A binder for peptidyl-prolyl cis-trans isomerase C from Pseudomonas alcaligenes faces a mixed chemical problem. The site is made largely of loops, where exposed backbone and charged side chains lie beside methionine, valine and phenylalanine. Covering the greasy groups must not strand the polar ones without partners.

The target sequence is: MPKAMARHILVKTEAEAAALKKRIAAGEAFDVLAKKYSTCPSGKKGGDLGEVRPGQMVRAVDQVIFKKPLREVHGPVKTQFGYHLIQVFYRE

The starting antibody Fv is: VH: EVQLVESGGGLVQPGRSLTLSCGASGFTFSDYEMHWVRQAPGKGLEWVSGISSDGDDTGYADSVKGRFIISRDNAKNSLYLHMRSLTAEDTALYYCAKQDSDLFIMAPYFGYWGQGTLVTVSS VL: QSVLTQPPSVSAAPGQKVAISCSGSTSNIGGYSVSWYQQFPGTAPKLLLYDNNKRPSGIPDRFSGSKSGTSATLGITGLQTGDEAVYFCSTYDYNLDGYLFGGGTKLTVL

Predicted starting complex, target first:
Amino acid sequence: MPKAMARHILVKTEAEAAALKKRIAAGEAFDVLAKKYSTCPSGKKGGDLGEVRPGQMVRAVDQVIFKKPLREVHGPVKTQFGYHLIQVFYRE
Amino acid sequence: EVQLVESGGGLVQPGRSLTLSCGASGFTFSDYEMHWVRQAPGKGLEWVSGISSDGDDTGYADSVKGRFIISRDNAKNSLYLHMRSLTAEDTALYYCAKQDSDLFIMAPYFGYWGQGTLVTVSS
Amino acid sequence: QSVLTQPPSVSAAPGQKVAISCSGSTSNIGGYSVSWYQQFPGTAPKLLLYDNNKRPSGIPDRFSGSKSGTSATLGITGLQTGDEAVYFCSTYDYNLDGYLFGGGTKLTVL
Repeated sequence: MPKAMARHILVKTEAEAAALKKRIAAGEAFDVLAKKYSTCPSGKKGGDLGEVRPGQMVRAVDQVIFKKPLREVHGPVKTQFGYHLIQVFYRE
Repeated sequence: EVQLVESGGGLVQPGRSLTLSCGASGFTFSDYEMHWVRQAPGKGLEWVSGISSDGDDTGYADSVKGRFIISRDNAKNSLYLHMRSLTAEDTALYYCAKQDSDLFIMAPYFGYWGQGTLVTVSS
Repeated sequence: QSVLTQPPSVSAAPGQKVAISCSGSTSNIGGYSVSWYQQFPGTAPKLLLYDNNKRPSGIPDRFSGSKSGTSATLGITGLQTGDEAVYFCSTYDYNLDGYLFGGGTKLTVL
């Protein structure tokens, strides 16, 4: 069974997510922004999702974690929770 | 209040096609994965198909793969199941189900169900 | 694996307790959370438990769940006649890339 290691930031609006993505591209630390702005409990750990297996999360996030290029920040990704920025470090 | 209303069921001959619809209200439809689950008379539940919130990813049970196509129209808050090559084994009450989850739970769950639409496949 | 294994029926007197088992494999229950559904005659299924043991609002704490290895269990204490229903377990299956349900367990309260 494949595995991945990823982190994310969850915010309420697409505009908030897009603004944070630009700030990360400009050099601000993803984990610091996650702690400050993410509405997900994982924000307290810098957005760390830990080890993820296929099918553990909603498909919109699952597809990014298992299909998109490593290390890039992906998003905004819309889900029932809001808008996500997702970064994948490792995938088997 | 979440409401899911299935329609389009009926009596159909084997080998024919039928399209089911599910109208959704009371939630932001485009945010949620949606599913079809069926129940043959006097039998248990069988997952049939699921579709991602944007419609780009679909899944099918082996029993319907290649014959059924799930789709959605987020502008119309509608979920569809296009069924082809129907057989008597497809006779069932077909439920529309809204997938919910807690933030990052290990498996999503079917939080809300419609009342179903009956498909009878008989000569 | 197209179905999770449940006993077809269980019964007990009002006020007593029952456990309903749900058996799967490493590709489903062994790796993924279990949900449970209650279905009364002539009605749609209703969510009873999710994420193995969490109760949605309105479900009393006499309904409980657990998971160990490739099996899950629904526990019901303080049985009431209103608990007579069919109970289904469900989970994701990695090999199917989809969902499985158990065959259902009919609870009779005598």

Binder residues are marked VH or VL, unmarked residues belong to the target, and numbering is sequential along each chain. Every verdict on binding, like every structure, comes from prediction rather than measurement. Each variant is compared with the parent sequence, the best design so far.

## Variant 1

VH D31 forms a salt bridge with K78, rests against T79 and Q80, and shares a backbone hydrogen bond with Q80. VH S53 grazes A60 and K78, and VH Q99 grazes V58 and Q80. What do VH D31S, S53N and Q99F do together?

Predicted affinity increases, and this becomes the parent sequence. VH S31 keeps only the backbone bond, VH N53 hydrogen-bonds to the K78 backbone, and VH F99 remains in light contact. The salt bridge to R59 passes from VL D97 to VH E33, and VH D57 pairs with K67. These polar contacts may outweigh those lost, though no single edit can be credited.

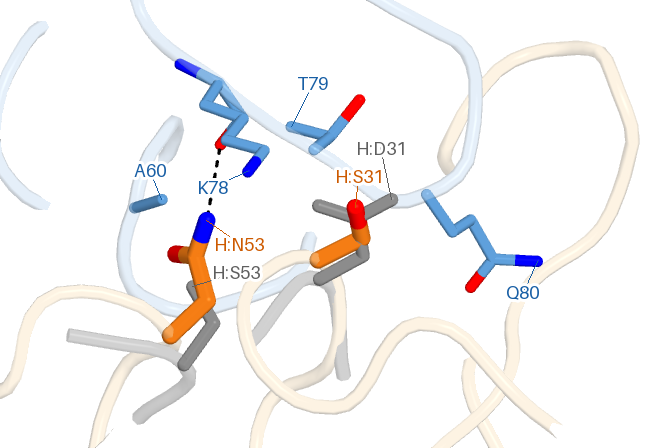
VH D31S and S53N beside A60, K78, T79 and Q80, with old side chains gray, new ones orange and target residues blue. Only one of the repeated predictions is pictured each time, with dashes for its possible hydrogen bonds; a bond that most other predictions lack is treated as absent in the text.

## Variant 2

VH F99 brushes V58 and Q80, while the VH S101 backbone hydrogen-bonds to Q80. How do VH F99D and S101M fare?

The modelled interface deteriorates sharply. The complex cannot be placed reliably, so there are no new contacts to read. A charge near the nonpolar V58 could be costly, but that is conjecture.

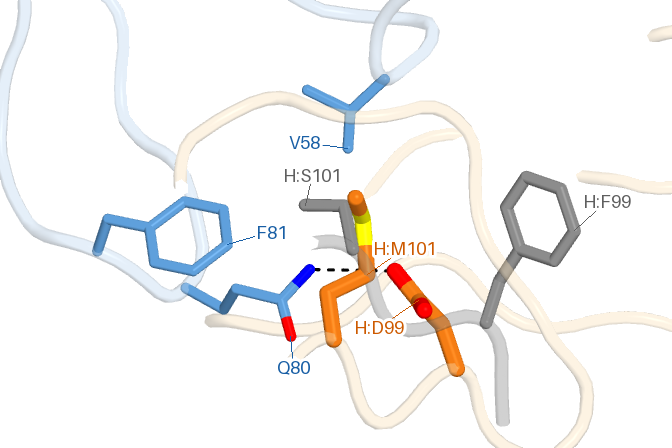
VH F99D and S101M with V58, Q80 and F81.

## Variant 3

VH S31 meets Q80 backbone to backbone. What follows from adding a methyl group through VH S31T?

Predicted affinity decreases. Threonine keeps the bond and touches K78, but the VH S101 backbone loses its bond to Q80. A branched side chain may nudge the neighbouring loops out of position.

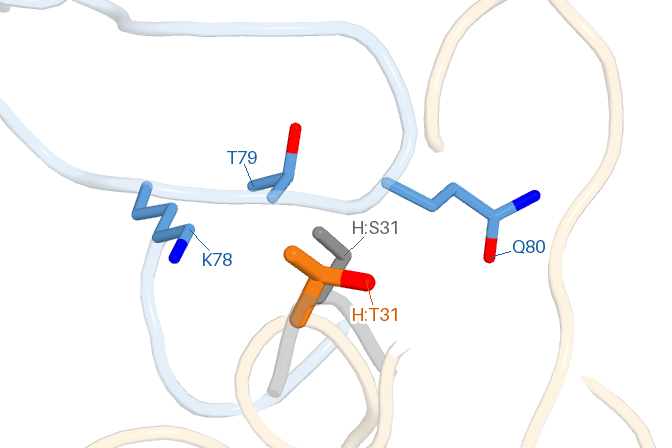
VH S31T beside K78, T79 and Q80.

## Variant 4

VH N53 bonds to the K78 backbone, and VL Y92 lies against P54 and G55. What happens with VH N53S and VL Y92Q?

There is a large decrease in predicted affinity. VH S53 still bonds to K78, while VL Q92 touches G55 and bonds to its backbone but leaves P54. Aromatic rings suit proline's nonpolar face, so losing the tyrosine is a plausible cause, although the edits are not separated.

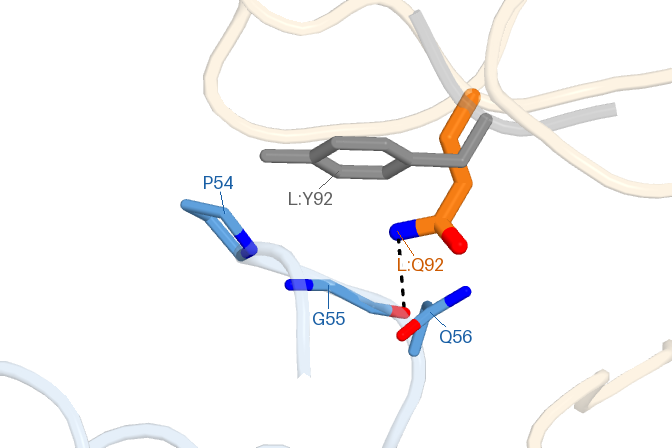
VL Y92Q with P54, G55 and Q56.

## Variant 5

VH S52 sits against R59, and VH D100 just reaches Q80. What is the effect of VH S52I with D100N?

The modelled interface deteriorates greatly. Both positions keep their contacts, but R59 trades its salt bridge with VH E33 for one with VL D97. VL Y92 also leaves P54, and the backbone bond between VH A107 and Q56 disappears. Isoleucine may crowd the arginine and shift the binder.

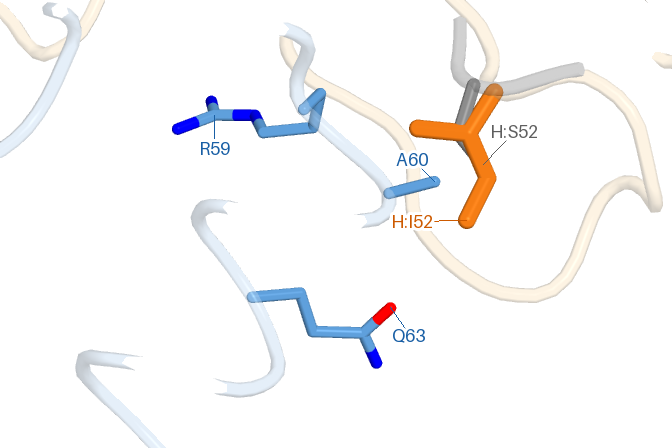
VH S52I near R59, A60 and Q63.

## Variant 6

VH S30, in CDR-H1, hydrogen-bonds to K78. How does the negative charge of VH S30D affect matters?

Predicted affinity is essentially unchanged, and the parent sequence stays. Aspartate lies against K78 and forms a salt bridge, whose attraction may only repay the cost of stripping water from the charges.

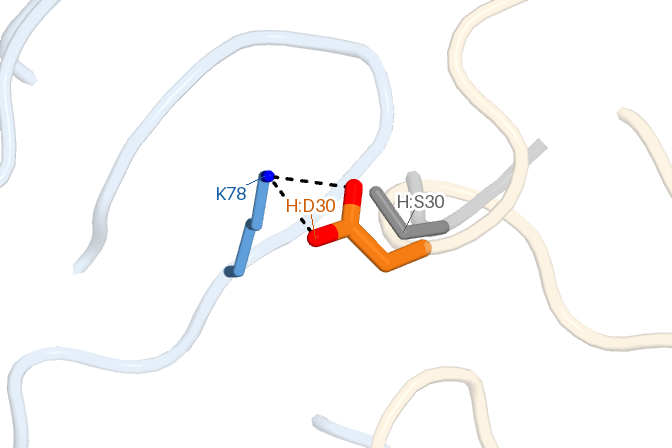
VH S30D next to K78.

## Variant 7

VL Y99, in CDR-L3, skims G55. What does VL Y99L do?

The modelled interface holds about level, and the edit is not kept. Leucine makes no lasting target contact, and VH A107 loses its backbone bond to Q56. Neither that bond nor this ring seems essential.

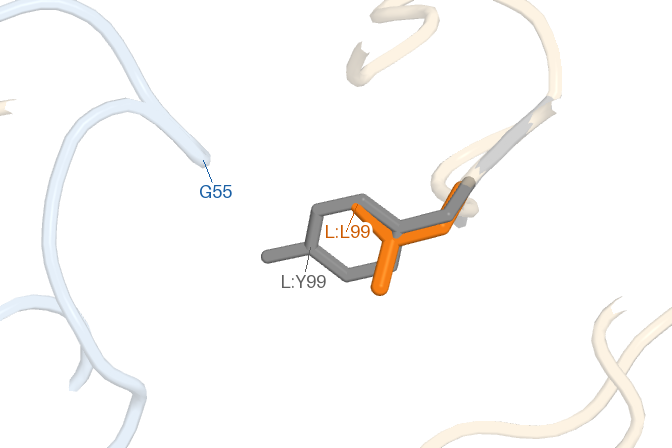
VL Y99L with G55.

## Variant 8

VH T58 grazes R59, VH F99 grazes V58 and Q80, and the VH S101 backbone bonds to Q80. What comes of VH T58Q, F99T and S101N?

Predicted affinity decreases steeply. VH Q58 gains a backbone bond to R59, and VH N101 keeps its bond and reaches F81. However, VH T99 has no stable contact, VH E33 loses its salt bridge, and VH M106 leaves M57. As in variant 2, the phenylalanine is gone, suggesting that it supports CDR-H3, though neither variant isolates it.

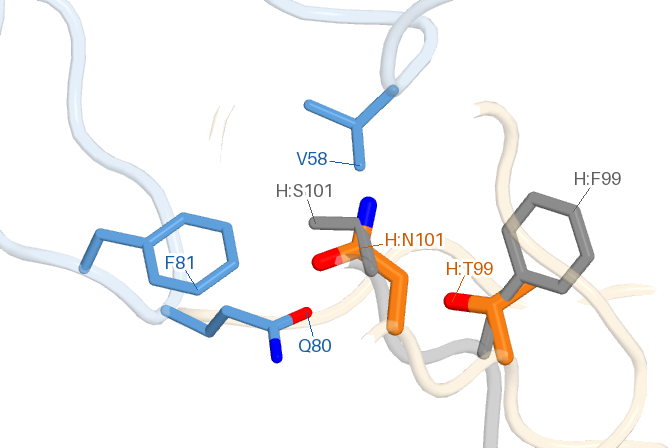
VH F99T and S101N beside V58, Q80 and F81.

## Variant 9

VH S31 bonds to the Q80 backbone, VH Y32 leans on Q80, and VH L103 meets F81. How do VH S31L, Y32F and L103R compare?

The modelled interface deteriorates. VH F32 and VH R103 retain their partners, while VH L31 spreads over K78, T79 and Q80 without the backbone bond. Losing that bond, or placing a charge against F81, could explain the result.

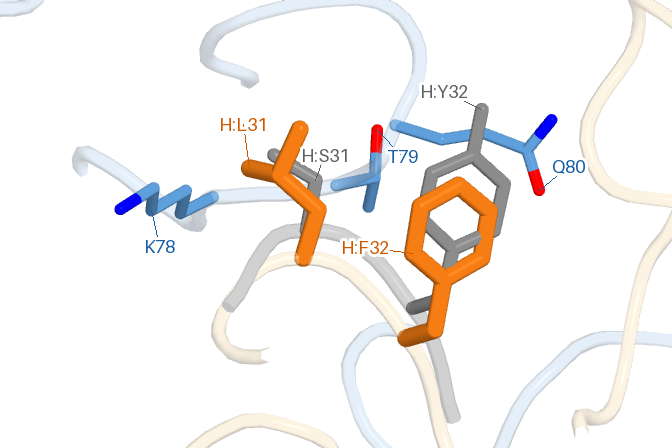
VH S31L and Y32F with K78, T79 and Q80.

## Variant 10

VH D100 lightly touches Q80. VL Y32 covers M1, P54, G55 and Q56 and hydrogen-bonds to the P54 backbone. What do VH D100T and VL Y32Q bring?

They bring a decrease in predicted affinity. VH T100 bonds to Q80, and VH F104 replaces VH L103 against F81. VL Q32 keeps the hydrogen bond but none of the packing, which suggests that the ring's broad surface matters, though the changes in CDR-H3 may contribute.

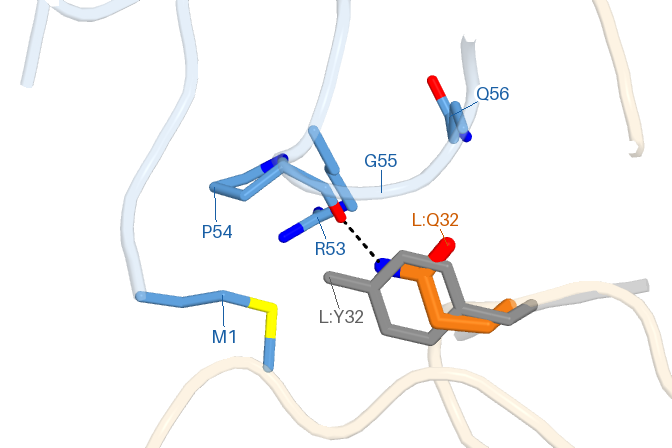
VL Y32Q among M1, R53, P54, G55 and Q56.

## Variant 11

VH S31 holds Q80 through its backbone. What happens when VH S31A removes the hydroxyl?

Predicted affinity stays about the same, and the parent sequence keeps serine. Alanine makes the same backbone bond, so small size appears to matter more here than the hydroxyl.

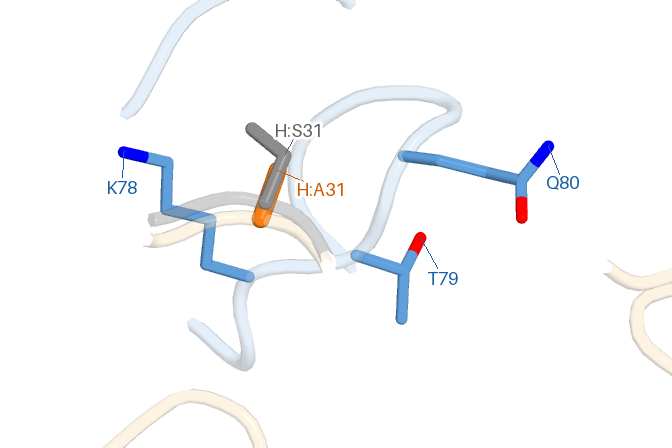
VH S31A near K78, T79 and Q80.

## Variant 12

VH S52 rests on R59, while VL D97 and VL Y99 skim R59 and G55, respectively. Where does VH S52V lead when joined by VL D97E and Y99N?

The modelled interface deteriorates severely. Valine still meets R59, but neither new VL residue holds a contact. VH S101 loses its bond to Q80, and VH L103 leaves F81. Together with variant 5, this hints that branching at VH position 52 is disruptive, although both include other edits.

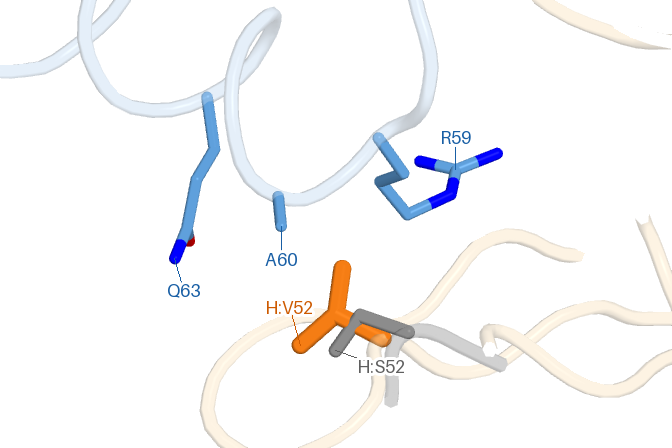
VH S52V beside R59, A60 and Q63.

## Variant 13

VH Y32 lies on Q80, and VL D97 is at the fringe of R59. What results from VH Y32L and VL D97W?

Predicted affinity decreases. Leucine still touches Q80, and tryptophan reaches P54, but VL Y32 loses M1. The large indole may disturb the tyrosines already around P54, or leucine may cover Q80 less well than a flat ring.

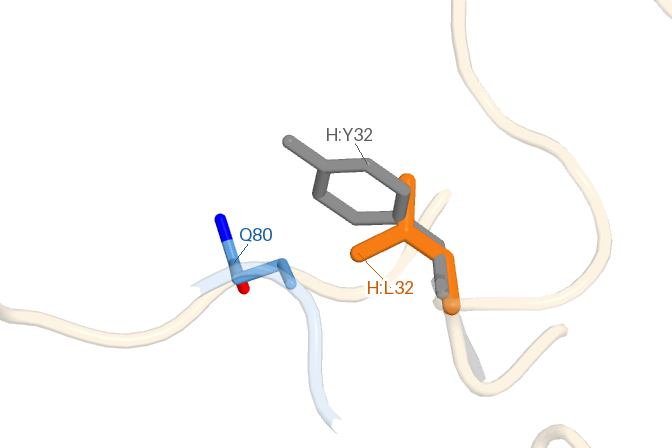
VH Y32L with Q80.

## Variant 14

VH S101 engages Q80 through a backbone hydrogen bond. How does VH S101Y fare?

The modelled interface deteriorates. Tyrosine keeps the bond and adds packing against M57, V58 and F81. VH A107 loses its bond to Q56, but variant 7 tolerates that, so the contacts do not explain the outcome. The rigid ring may simply fit awkwardly.

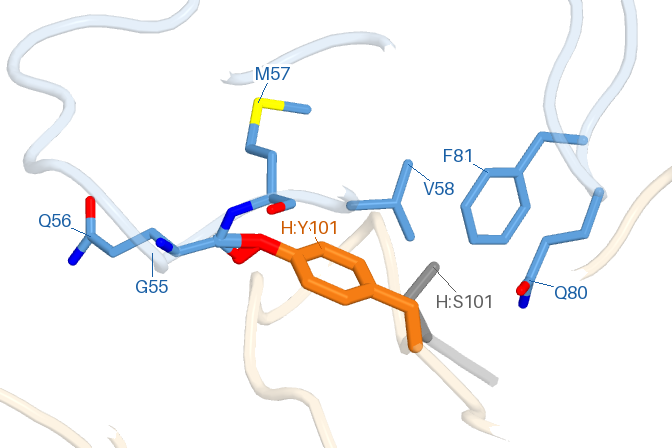
VH S101Y with Q56, M57, V58, Q80 and F81.

## Variant 15

The VH S101 backbone bonds to Q80, and VH P108 skims the stretch from G55 to V58. What do VH S101M and P108V do together?

Predicted affinity increases, and both edits enter the parent sequence. Methionine keeps the bond and settles against M57, V58 and F81, while valine meets M57 and V58. VH A107 again loses its bond to Q56. A flexible chain may fit this greasy patch better than tyrosine, and replacing proline may let the loop adjust. VH S101M also appears in variant 2, so the accompanying edit evidently matters.

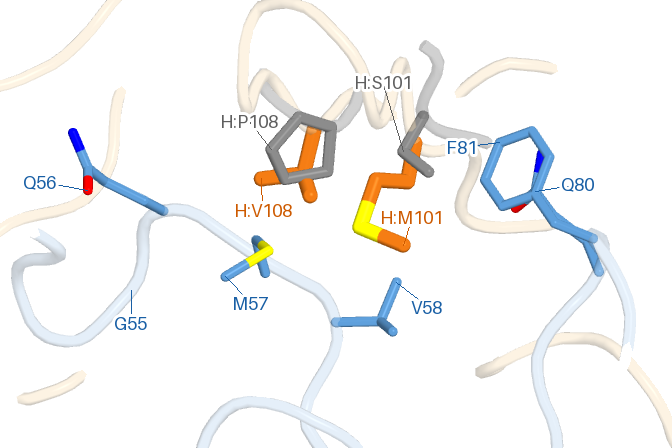
VH S101M and P108V beside G55, Q56, M57, V58, Q80 and F81.

## Variant 16

VH I105, in CDR-H3, has no persistent target contact. What does VH I105T change?

The modelled interface improves, and the edit is kept. Threonine makes no steady contact either, but VH L103 now reaches P41. The effect is probably indirect, perhaps through the loop's shape.

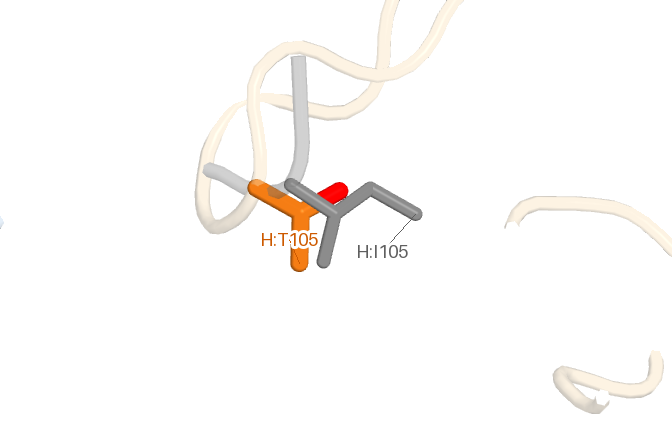
VH I105T, with no target residue near enough to be drawn.

## The resulting design

Variant 16 is the best overall, with a confidently modelled interface and a large increase in predicted affinity over the start. It carries VH D31S, S53N, Q99F, S101M, I105T and P108V, with VL unchanged.

Its sequence is: VH: EVQLVESGGGLVQPGRSLTLSCGASGFTFSSYEMHWVRQAPGKGLEWVSGISNDGDDTGYADSVKGRFIISRDNAKNSLYLHMRSLTAEDTALYYCAKFDMDLFTMAVYFGYWGQGTLVTVSS VL: QSVLTQPPSVSAAPGQKVAISCSGSTSNIGGYSVSWYQQFPGTAPKLLLYDNNKRPSGIPDRFSGSKSGTSATLGITGLQTGDEAVYFCSTYDYNLDGYLFGGGTKLTVL

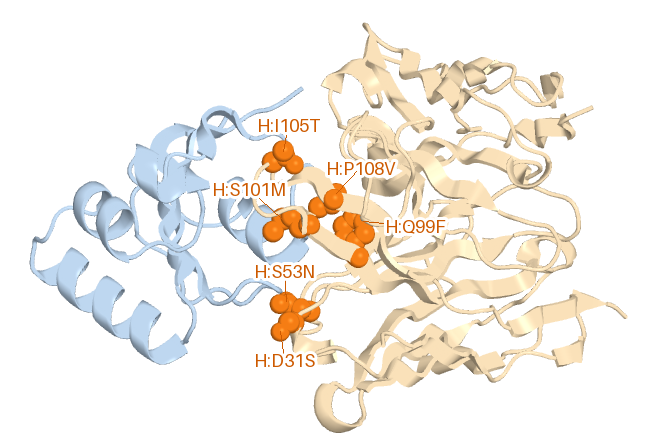
The whole final complex, with the target pale blue, the binder pale orange and side chains that differ from the start as orange spheres.

## What this target wants

The predictions favor nonpolar CDR-H3 side chains over the target's greasy surface. VH M101, VH M106 and VH V108 together cover M57, V58 and F81, while VH L103 and VH F104 reach P41. Threonine is preferred to isoleucine at VH position 105, and VH F99 seems worth retaining despite its slight contact. Tyrosines at VL positions 32, 92 and 94 suit the surface around P54 and the target's N-terminus.

At the polar edges, the models favor a small residue at VH position 31 that preserves the backbone bond to Q80, with VH Y32 alongside. VH S30 and VH N53 supply hydrogen bonds to K78, and the acidic VH E33 and VH D57 engage R59.

The predictions discourage threonine at VH position 31 and tyrosine at VH position 101. Less certainly, because the edits come in combination, they also discourage branching at VH position 52 and polar replacements for VH F99, VL Y32 or VL Y92. An added salt bridge or extra packing does not by itself increase predicted affinity at this site.